An aspartate on a target helix stood out at this site, salt-bridged to arginines of the starting binder right beside a patch of leucines and alanines. The target was an HTH TetR-type domain-containing protein from Actinomycetota, and the binder was a three-helix minibinder of 67 residues.

Target sequence: MRTLRAALELFAEYGVGATSYQMIADATGVTKGAIYHQFNTKDELIIAVAEMELATLEDALEAAEALDRRTEARELLLNLVIDHAVEHRRGANTLQFDPVVVRLLSEHKPFQHFIERLYGMLVGDEPGPDTQVRLAALTCVIGGTVSHPLVGDLDDDTLRAQLLETARRLVGLPAAVSKRRTGR

Starting binder: PPTPFDLFEAAQEFVRRFREMRAAAEGTGKTNAEIVRDLEAEQNAESDATGSTSGNLLRVLRDWEAQ

Here is the predicted structure of the unmutated complex.
């Protein structure tokens, strides 16, 4: 875990391409050889870092799956996904925009299945292009917005609230409005 | 009325407590559904005793939906 956390911090600060095993060794006090023994390739290390970051959402997904009502499960999971994204917007969340990371994870089936399971709870599991587009849109909205320069000056509470309202519309939850209006 | 902060706080508390209760139930054969049911009962009892929905996910969600 210390190796993965050090790699994550260096990836976020310097970029994946500019981070070497030597830099990670220096940050952790372990040898470069020990890191290579654990992660034979940089691609394996990158995937392990990405999986470590999403594992924190596994308990949230399990709790949501155990709730009786789908609306309550969707609300719980949406709030936690947004909170996680905002919490990590200046660090780990920036990795999703790295071209190397994007390519690697697009080819990694266990990660794809995790993402589909997570966002399938949020957008539904009906097959078809509508679900595919909504899934893609939701991942872009949550991940892209929190790191976007236009919201860089917003505090975390404001960003979470505004993003929750936008994301609720994408997953088909009722809009939360202060002046009780009919949903048209 | 609940704020978005209240929602996020209640969601975080729900999963934190779920994790604790799941760990305590290890080896007992309890399912996640049974653990969540016990958690809901615990949060409802606390809300009834204090007169507050703070930290009670399902009641916070209910109040949020009503506004």
């Amino acid at each position: 875990m210390r190796t993965l956390r050090a790699a994550l911090e260096l990836f976020a600060e310097y970029g994946v391409g500019a981070t070497s095993y030597q830099m990670i060794a220096d940050a952790t006090g372990v040898t470069k050889g020990a890191i290579y023994h654990q992660f034979n390739t940089k691609d394996e290390l990158i995937i392990a870092v990405a999986e470590m970051e999403l594992a924190t959402l596994e308990d949230a997904l399990e709790a949501a799956e155990a709730l009786d009502r789908r609306t309550e499960a969707r609300e719980l999971l949406l709030n936690l996904v947004i909170d996680h994204a905002v919490e990590h917007r200046r660090g780990a969340n920036t990795l999703q925009f790295d071209p190397v990371v994007v390519r690697l994870l697009s080819e990694h089936k266990p990660f794809q299945h995790f993402i589909e399971r997570l966002y399938g709870m949020l957008v539904g599991d009906e097959p078809g292009p509508d679900t595919q587009v909504r899934l893609a849109a939701l991942t872009c909205v949550i991940g892209g917005t929190v790191s976007h320069p236009l919201v860089g000056d917003l505090d975390d509470d404001t960003l979470r609230a505004q993003l929750l309202e936008t994301a609720r519309r994408l997953v088909g939850l009722p809009a939360a409005v202060s002046k009780r209006r009919t949903g048209r | 009325p609940p704020t978005p902060f209240d929602l996020f706080e209640a969601a975080q508390e729900f999963v934190r407590r779920f994790r604790e209760m799941r760990a305590a139930a290890e080896g007992t054969g309890k399912t996640n559904a049974e653990i969540v049911r016990d958690l809901e009962a615990e949060q409802n009892a606390e809300s009834d005793a204090t007169g507050s929905t703070s930290g009670n996910l399902l009641r916070v969600l209910r109040d949020w939906e009503a506004q």

All structures and effects came from computational prediction, and none was confirmed by experiment. Each mutant carried replacements in the binder and was compared with the reference, meaning the best design up to that point.

## Mutant 1: Leu57Phe

Predicted binding after Leu57Phe was far better than that of the starting binder. On binder helix 3, leucine had rested against target Leu76, whereas phenylalanine covered both Leu76 and Glu75. Binder Leu7 also came to lie against Glu75. The broad aromatic ring probably filled this space more completely, and the mutant became the reference.

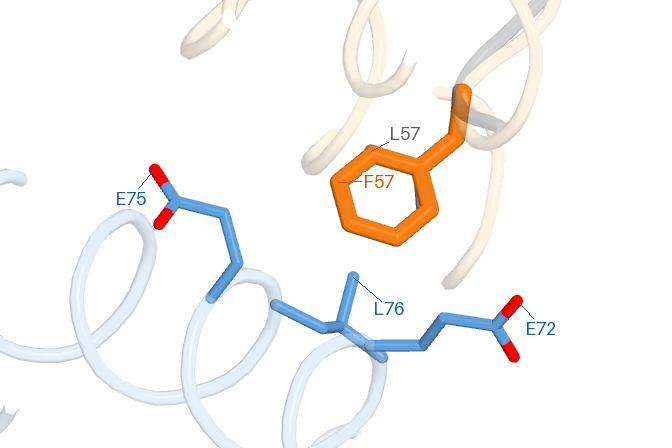
Leu57Phe, with the old side chain in gray, the new one in orange, and target Glu72, Glu75 and Leu76 in blue. Throughout, dashed lines are the polar contacts of just the one model drawn; only those that persist from model to model count as bonds in the text.

## Mutant 2: Phe57Ile

Per the model, Phe57Ile probably impaired recognition of the target severely. Isoleucine lost the ring's contact with target Glu75 and only grazed Leu76. Binder Leu7 and Val15 also lost hold of Glu75 and Leu76, respectively. Hydrophobicity alone seemed insufficient at position 57 without the reach of the ring, so Phe57 stayed.

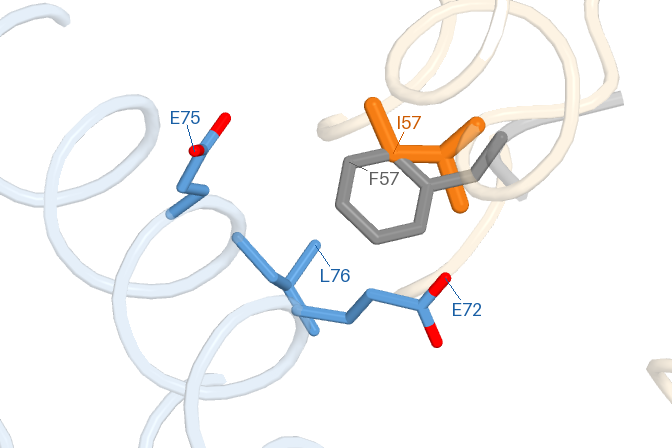
Phe57Ile beside target Glu72, Glu75 and Leu76.

## Mutant 3: Arg19His

Upon Arg19His, the complex was predicted to form far less readily. Arg19, on binder helix 1, had lain against target Asp59 and formed a salt bridge with it. Histidine still touched the aspartate but offered a hydrogen bond instead. Being shorter and mostly neutral, it was probably a poorer partner for the carboxylate, and arginine was kept.

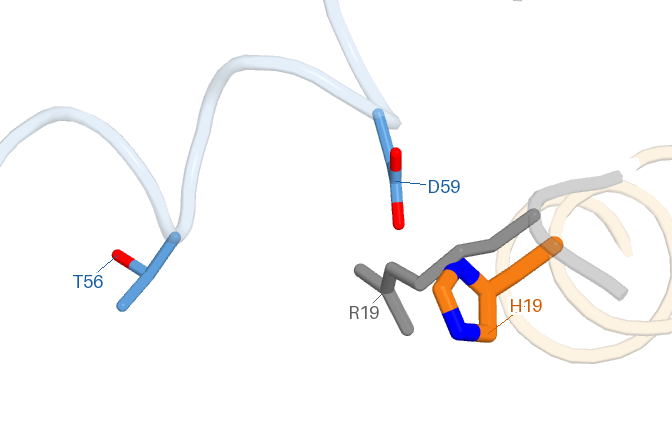
Arg19His beside target Thr56 and Asp59.

## Mutant 4: Val36Leu+Phe57Leu

Computed binding after Val36Leu+Phe57Leu was far worse than that of the reference. Val36, on binder helix 2, had met target Ala66 and Leu67, while Phe57 had covered Glu75 and Leu76. The mutant could not be placed reliably on the target, so its contacts could not be interpreted. Undoing Leu57Phe probably contributed, but the share of Val36Leu was unclear. Neither replacement was kept.

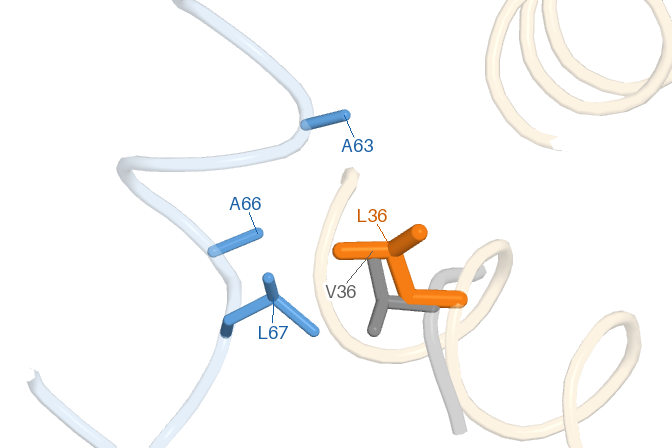
Val36Leu beside target Ala63, Ala66 and Leu67.

## Mutant 5: Phe5Arg

The model indicated that Phe5Arg probably enhanced recognition of the target. Near the start of binder helix 1, phenylalanine had only brushed target Asp157, whereas arginine formed a salt bridge with it. The gain plausibly came from trading an underused hydrophobic ring for a complementary charge. This mutant, carrying Arg5 and Phe57, became the reference.

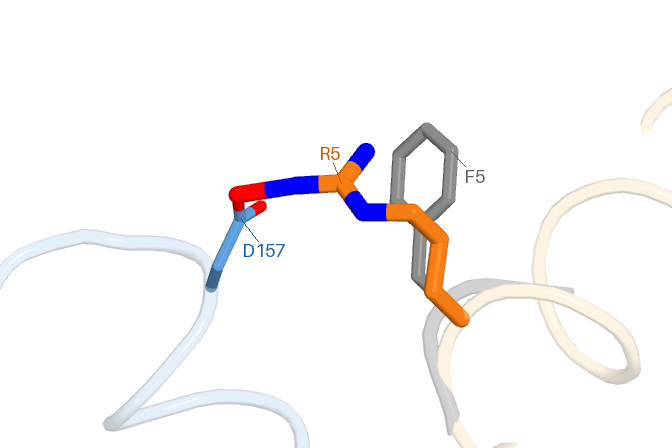
Phe5Arg beside target Asp157.

## Mutant 6: Ala11Val+Val36Leu

With Ala11Val+Val36Leu, the complex was expected to form much less readily. On binder helix 1, Val11 added target Leu76 to alanine's contacts with Asn79 and Leu80. Binder Leu36 spread from target Ala66 to Ala63 and Leu67, while binder Val15 lost touch with target Asp59. The larger side chains may have crowded an already close fit, although neither could be blamed alone. Both were dropped.

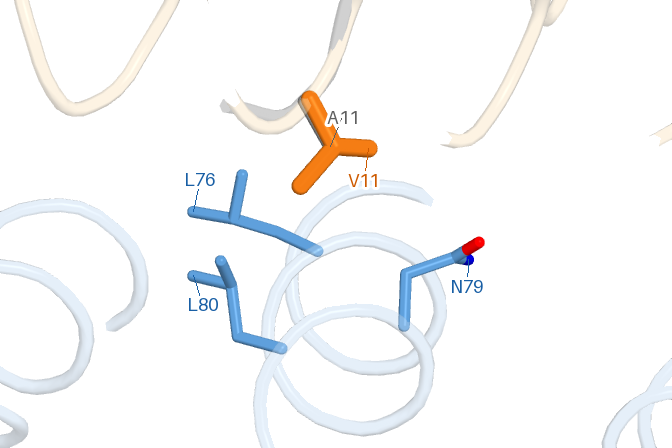
Ala11Val beside target Leu76, Asn79 and Leu80.

## Mutant 7: Phe14Gln

Modelled binding after Phe14Gln was far worse than that of the reference. Phe14, midway along binder helix 1, had nestled against target Leu67 and Leu76, but glutamine merely skimmed Leu67. A polar amide was probably a poor cover for these leucines. Binder Glu65 gained a salt bridge to target Arg168, though it also approached the like-charged Glu75. Phe14 was retained.

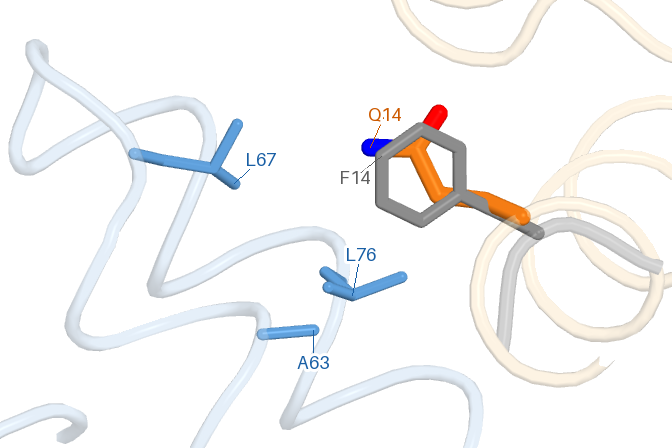
Phe14Gln beside target Ala63, Leu67 and Leu76.

## Mutant 8: Pro4Arg+Phe57Lys

According to the model, Pro4Arg+Phe57Lys probably impaired recognition greatly. Binder Pro4, at the start of helix 1, had only grazed target Ala161, and arginine found no lasting partner. Lys57 gave up the ring's contacts with target Glu75 and Leu76, forming no steady salt bridge in return, and binder Leu61 lost target Glu72. Losing Phe57 fitted the earlier results as a cause, but the replacements were not separated. Neither was carried forward.

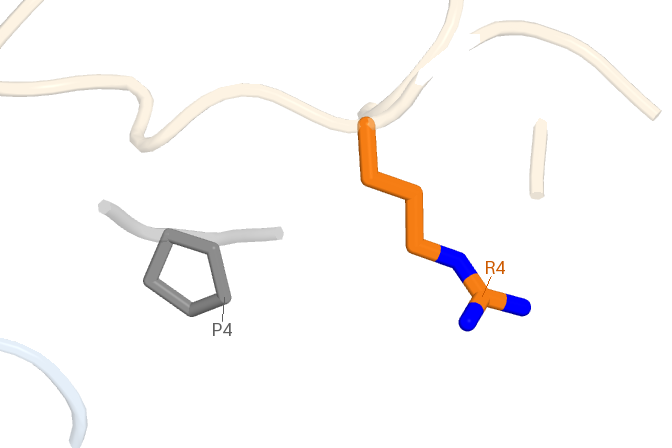
Pro4Arg, with the old binder laid onto the new pose and no target residue near enough to be drawn.

## Mutant 9: Gln12Lys

Upon Gln12Lys, the complex was predicted to form about as readily as before. Gln12, on binder helix 1, had hydrogen-bonded to target Asp83. Lysine lay against target Leu80 instead of pairing with that aspartate. Binder Leu7 and Phe8 picked up target Asn79, and binder Pro4 settled against Ala161. These gains may have balanced the lost hydrogen bond, and the reference kept Gln12.

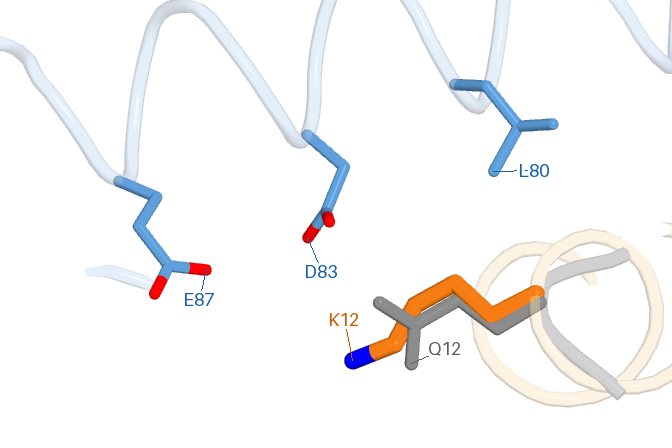
Gln12Lys beside target Leu80, Asp83 and Glu87.

## Mutant 10: Val15Ile+Phe18Ile

Predicted binding after Val15Ile+Phe18Ile fell far below that of the reference. Both positions lay on binder helix 1. Ile15 preserved valine's contacts with target Ala60, Leu76 and Leu80 but lost Asp59, while Ile18 held target Ala63 but lost Glu62. Since both positions remained hydrophobic, shape was the likelier problem, though either replacement could have been responsible. Val15 and Phe18 stayed.

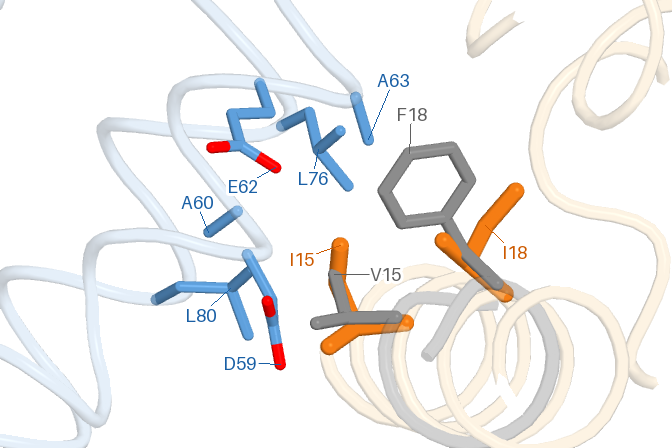
Val15Ile+Phe18Ile beside target Asp59, Ala60, Glu62, Ala63, Leu76 and Leu80.

## Mutant 11: Ala25Ser+Trp64Phe

Per the model, Ala25Ser+Trp64Phe probably left recognition of the target intact. Position 25, on binder helix 1, made no lasting target contact as either residue. On helix 3, phenylalanine leaned on target Arg168 as tryptophan had, suggesting that a smaller aromatic ring could serve there. The reference was unchanged.

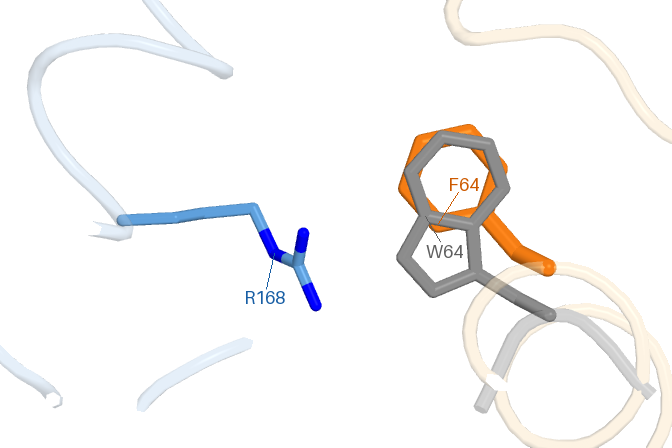
Trp64Phe beside target Arg168.

## Mutant 12: Arg19His

Upon Arg19His, now in a binder carrying Arg5, the modelled complex again formed far less readily. A hydrogen bond replaced both the salt bridge and the packing against target Asp59. New contacts with target Asn79 and Ala161, from the start of binder helix 1, did not compensate. The repeated result supported a need for arginine's charge or reach, and Arg19 remained.

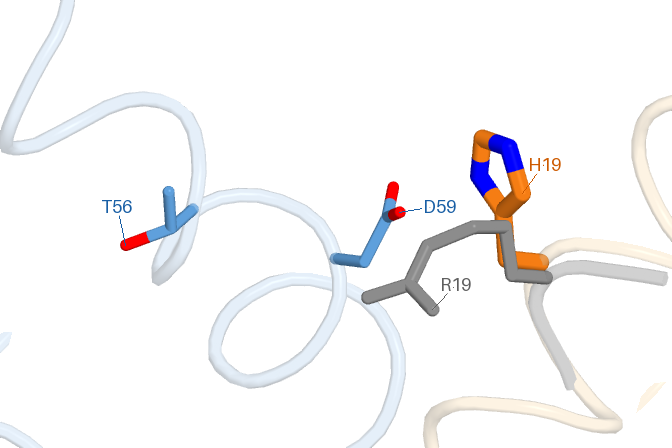
Arg19His beside target Thr56 and Asp59.

## Mutant 13: Pro1Gly+Phe8Leu

Computed binding after Pro1Gly+Phe8Leu was better than that of the reference. The binder's first residue had no stable target contact in either form. On helix 1, Leu8 kept phenylalanine's contacts with target Asp83 and Arg160 and added Asn79. Binder Phe14 gained target Ala63, although binder Glu40 neared the like-charged target Glu72. Leucine may have fitted more easily among these polar side chains, but its effect was not isolated. Both replacements entered the reference.

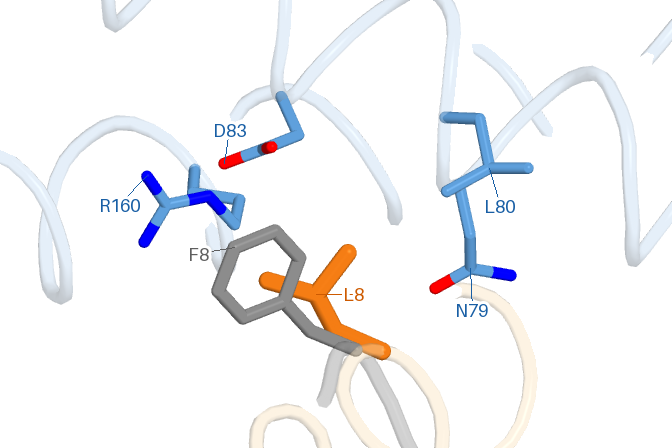
Phe8Leu beside target Asn79, Leu80, Asp83 and Arg160.

## Mutant 14: Gln67Arg

The model suggested that Gln67Arg probably left recognition unchanged. At the binder's C-terminus, glutamine had lightly touched target Lys179, whereas arginine hydrogen-bonded to Ser178 through the backbone. Such bonds at a presumably mobile chain end may have added little, and the replacement was not kept.

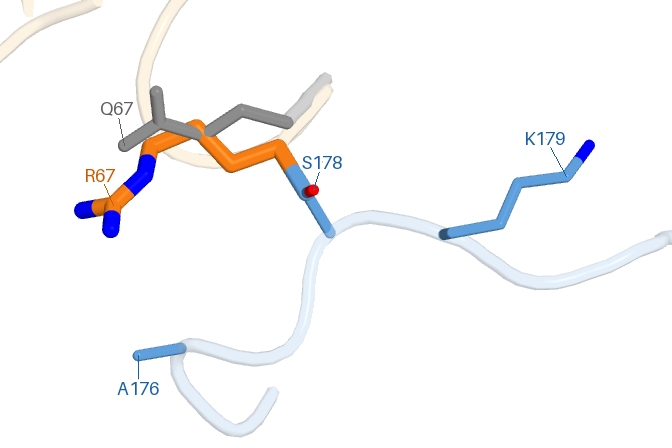
Gln67Arg beside target Ala176, Ser178 and Lys179.

## Mutant 15: Leu8Val+Glu65Ser

With Leu8Val+Glu65Ser, the complex was expected to form less readily. Binder Val8 met target Asn79, Asp83 and Arg160, just as leucine had. Position 65, on binder helix 3, traded a glancing contact with target Thr71 for one with Lys179, and binder Gln12 gained target Leu80. These contacts did not explain the decline. Both replacements were set aside.

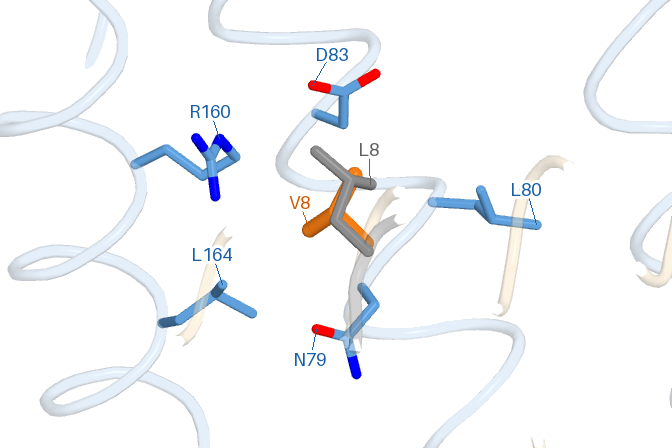
Leu8Val beside target Asn79, Leu80, Asp83, Arg160 and Leu164.

## Mutant 16: Leu61His+Trp64Glu

Predicted binding after Leu61His+Trp64Glu was worse than that of the reference. On binder helix 3, His61 retained target Glu72 and Glu75 and added Thr71. Glu64 exchanged tryptophan's packing against target Arg168 and Ala176 for a salt bridge with Arg180. Binder Glu65 paired with target Arg69, but binder Leu8 and Phe14 lost target Asn79 and Ala63, respectively. The new polar contacts apparently did not repay the lost packing, though the fault could not be assigned to either replacement. The reference stood.

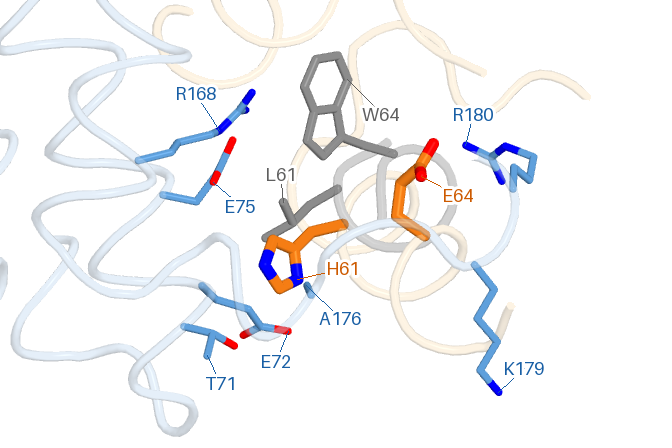
Leu61His+Trp64Glu beside target Thr71, Glu72, Glu75, Arg168, Ala176, Lys179 and Arg180.

## The resulting design and the target's preferences

The best design overall was mutant 13, which carried Pro1Gly+Phe5Arg+Phe8Leu+Leu57Phe. Its interface was modelled with confidence, and its predicted binding was far better than that of the starting binder.

Final binder: GPTPRDLLEAAQEFVRRFREMRAAAEGTGKTNAEIVRDLEAEQNAESDATGSTSGNFLRVLRDWEAQ

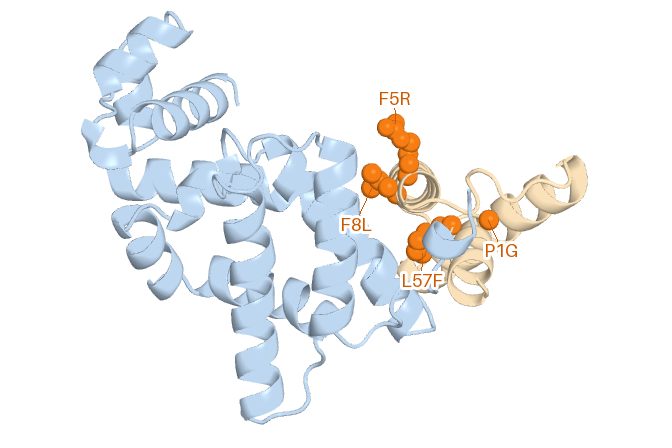
The final complex, with the target in pale blue, the binder in pale orange, and side chains that differ from the start as orange spheres.

The predictions favored phenylalanine at binder positions 14 and 57, over the hydrophobic patch around target Leu76, and arginine at positions 5 and 19, facing target Asp157 and Asp59. Binder Arg22 also paired with target Asp59 and Glu62 but was never varied. With less certainty, because the replacements came in pairs, they favored leucine at binder positions 8 and 61, the compact Ala11, Val15 and Val36, phenylalanine at 18, and an aromatic ring at 64. Positions 12, 25 and 67 tolerated the replacements tried.

The predictions argued against a smaller or charged residue at 57, a polar one at 14, and histidine at 19. They also disfavored adding bulk at 11 and 36 together, placing isoleucine at both 15 and 18, and exchanging the packing of 61 and 64 for polar contacts.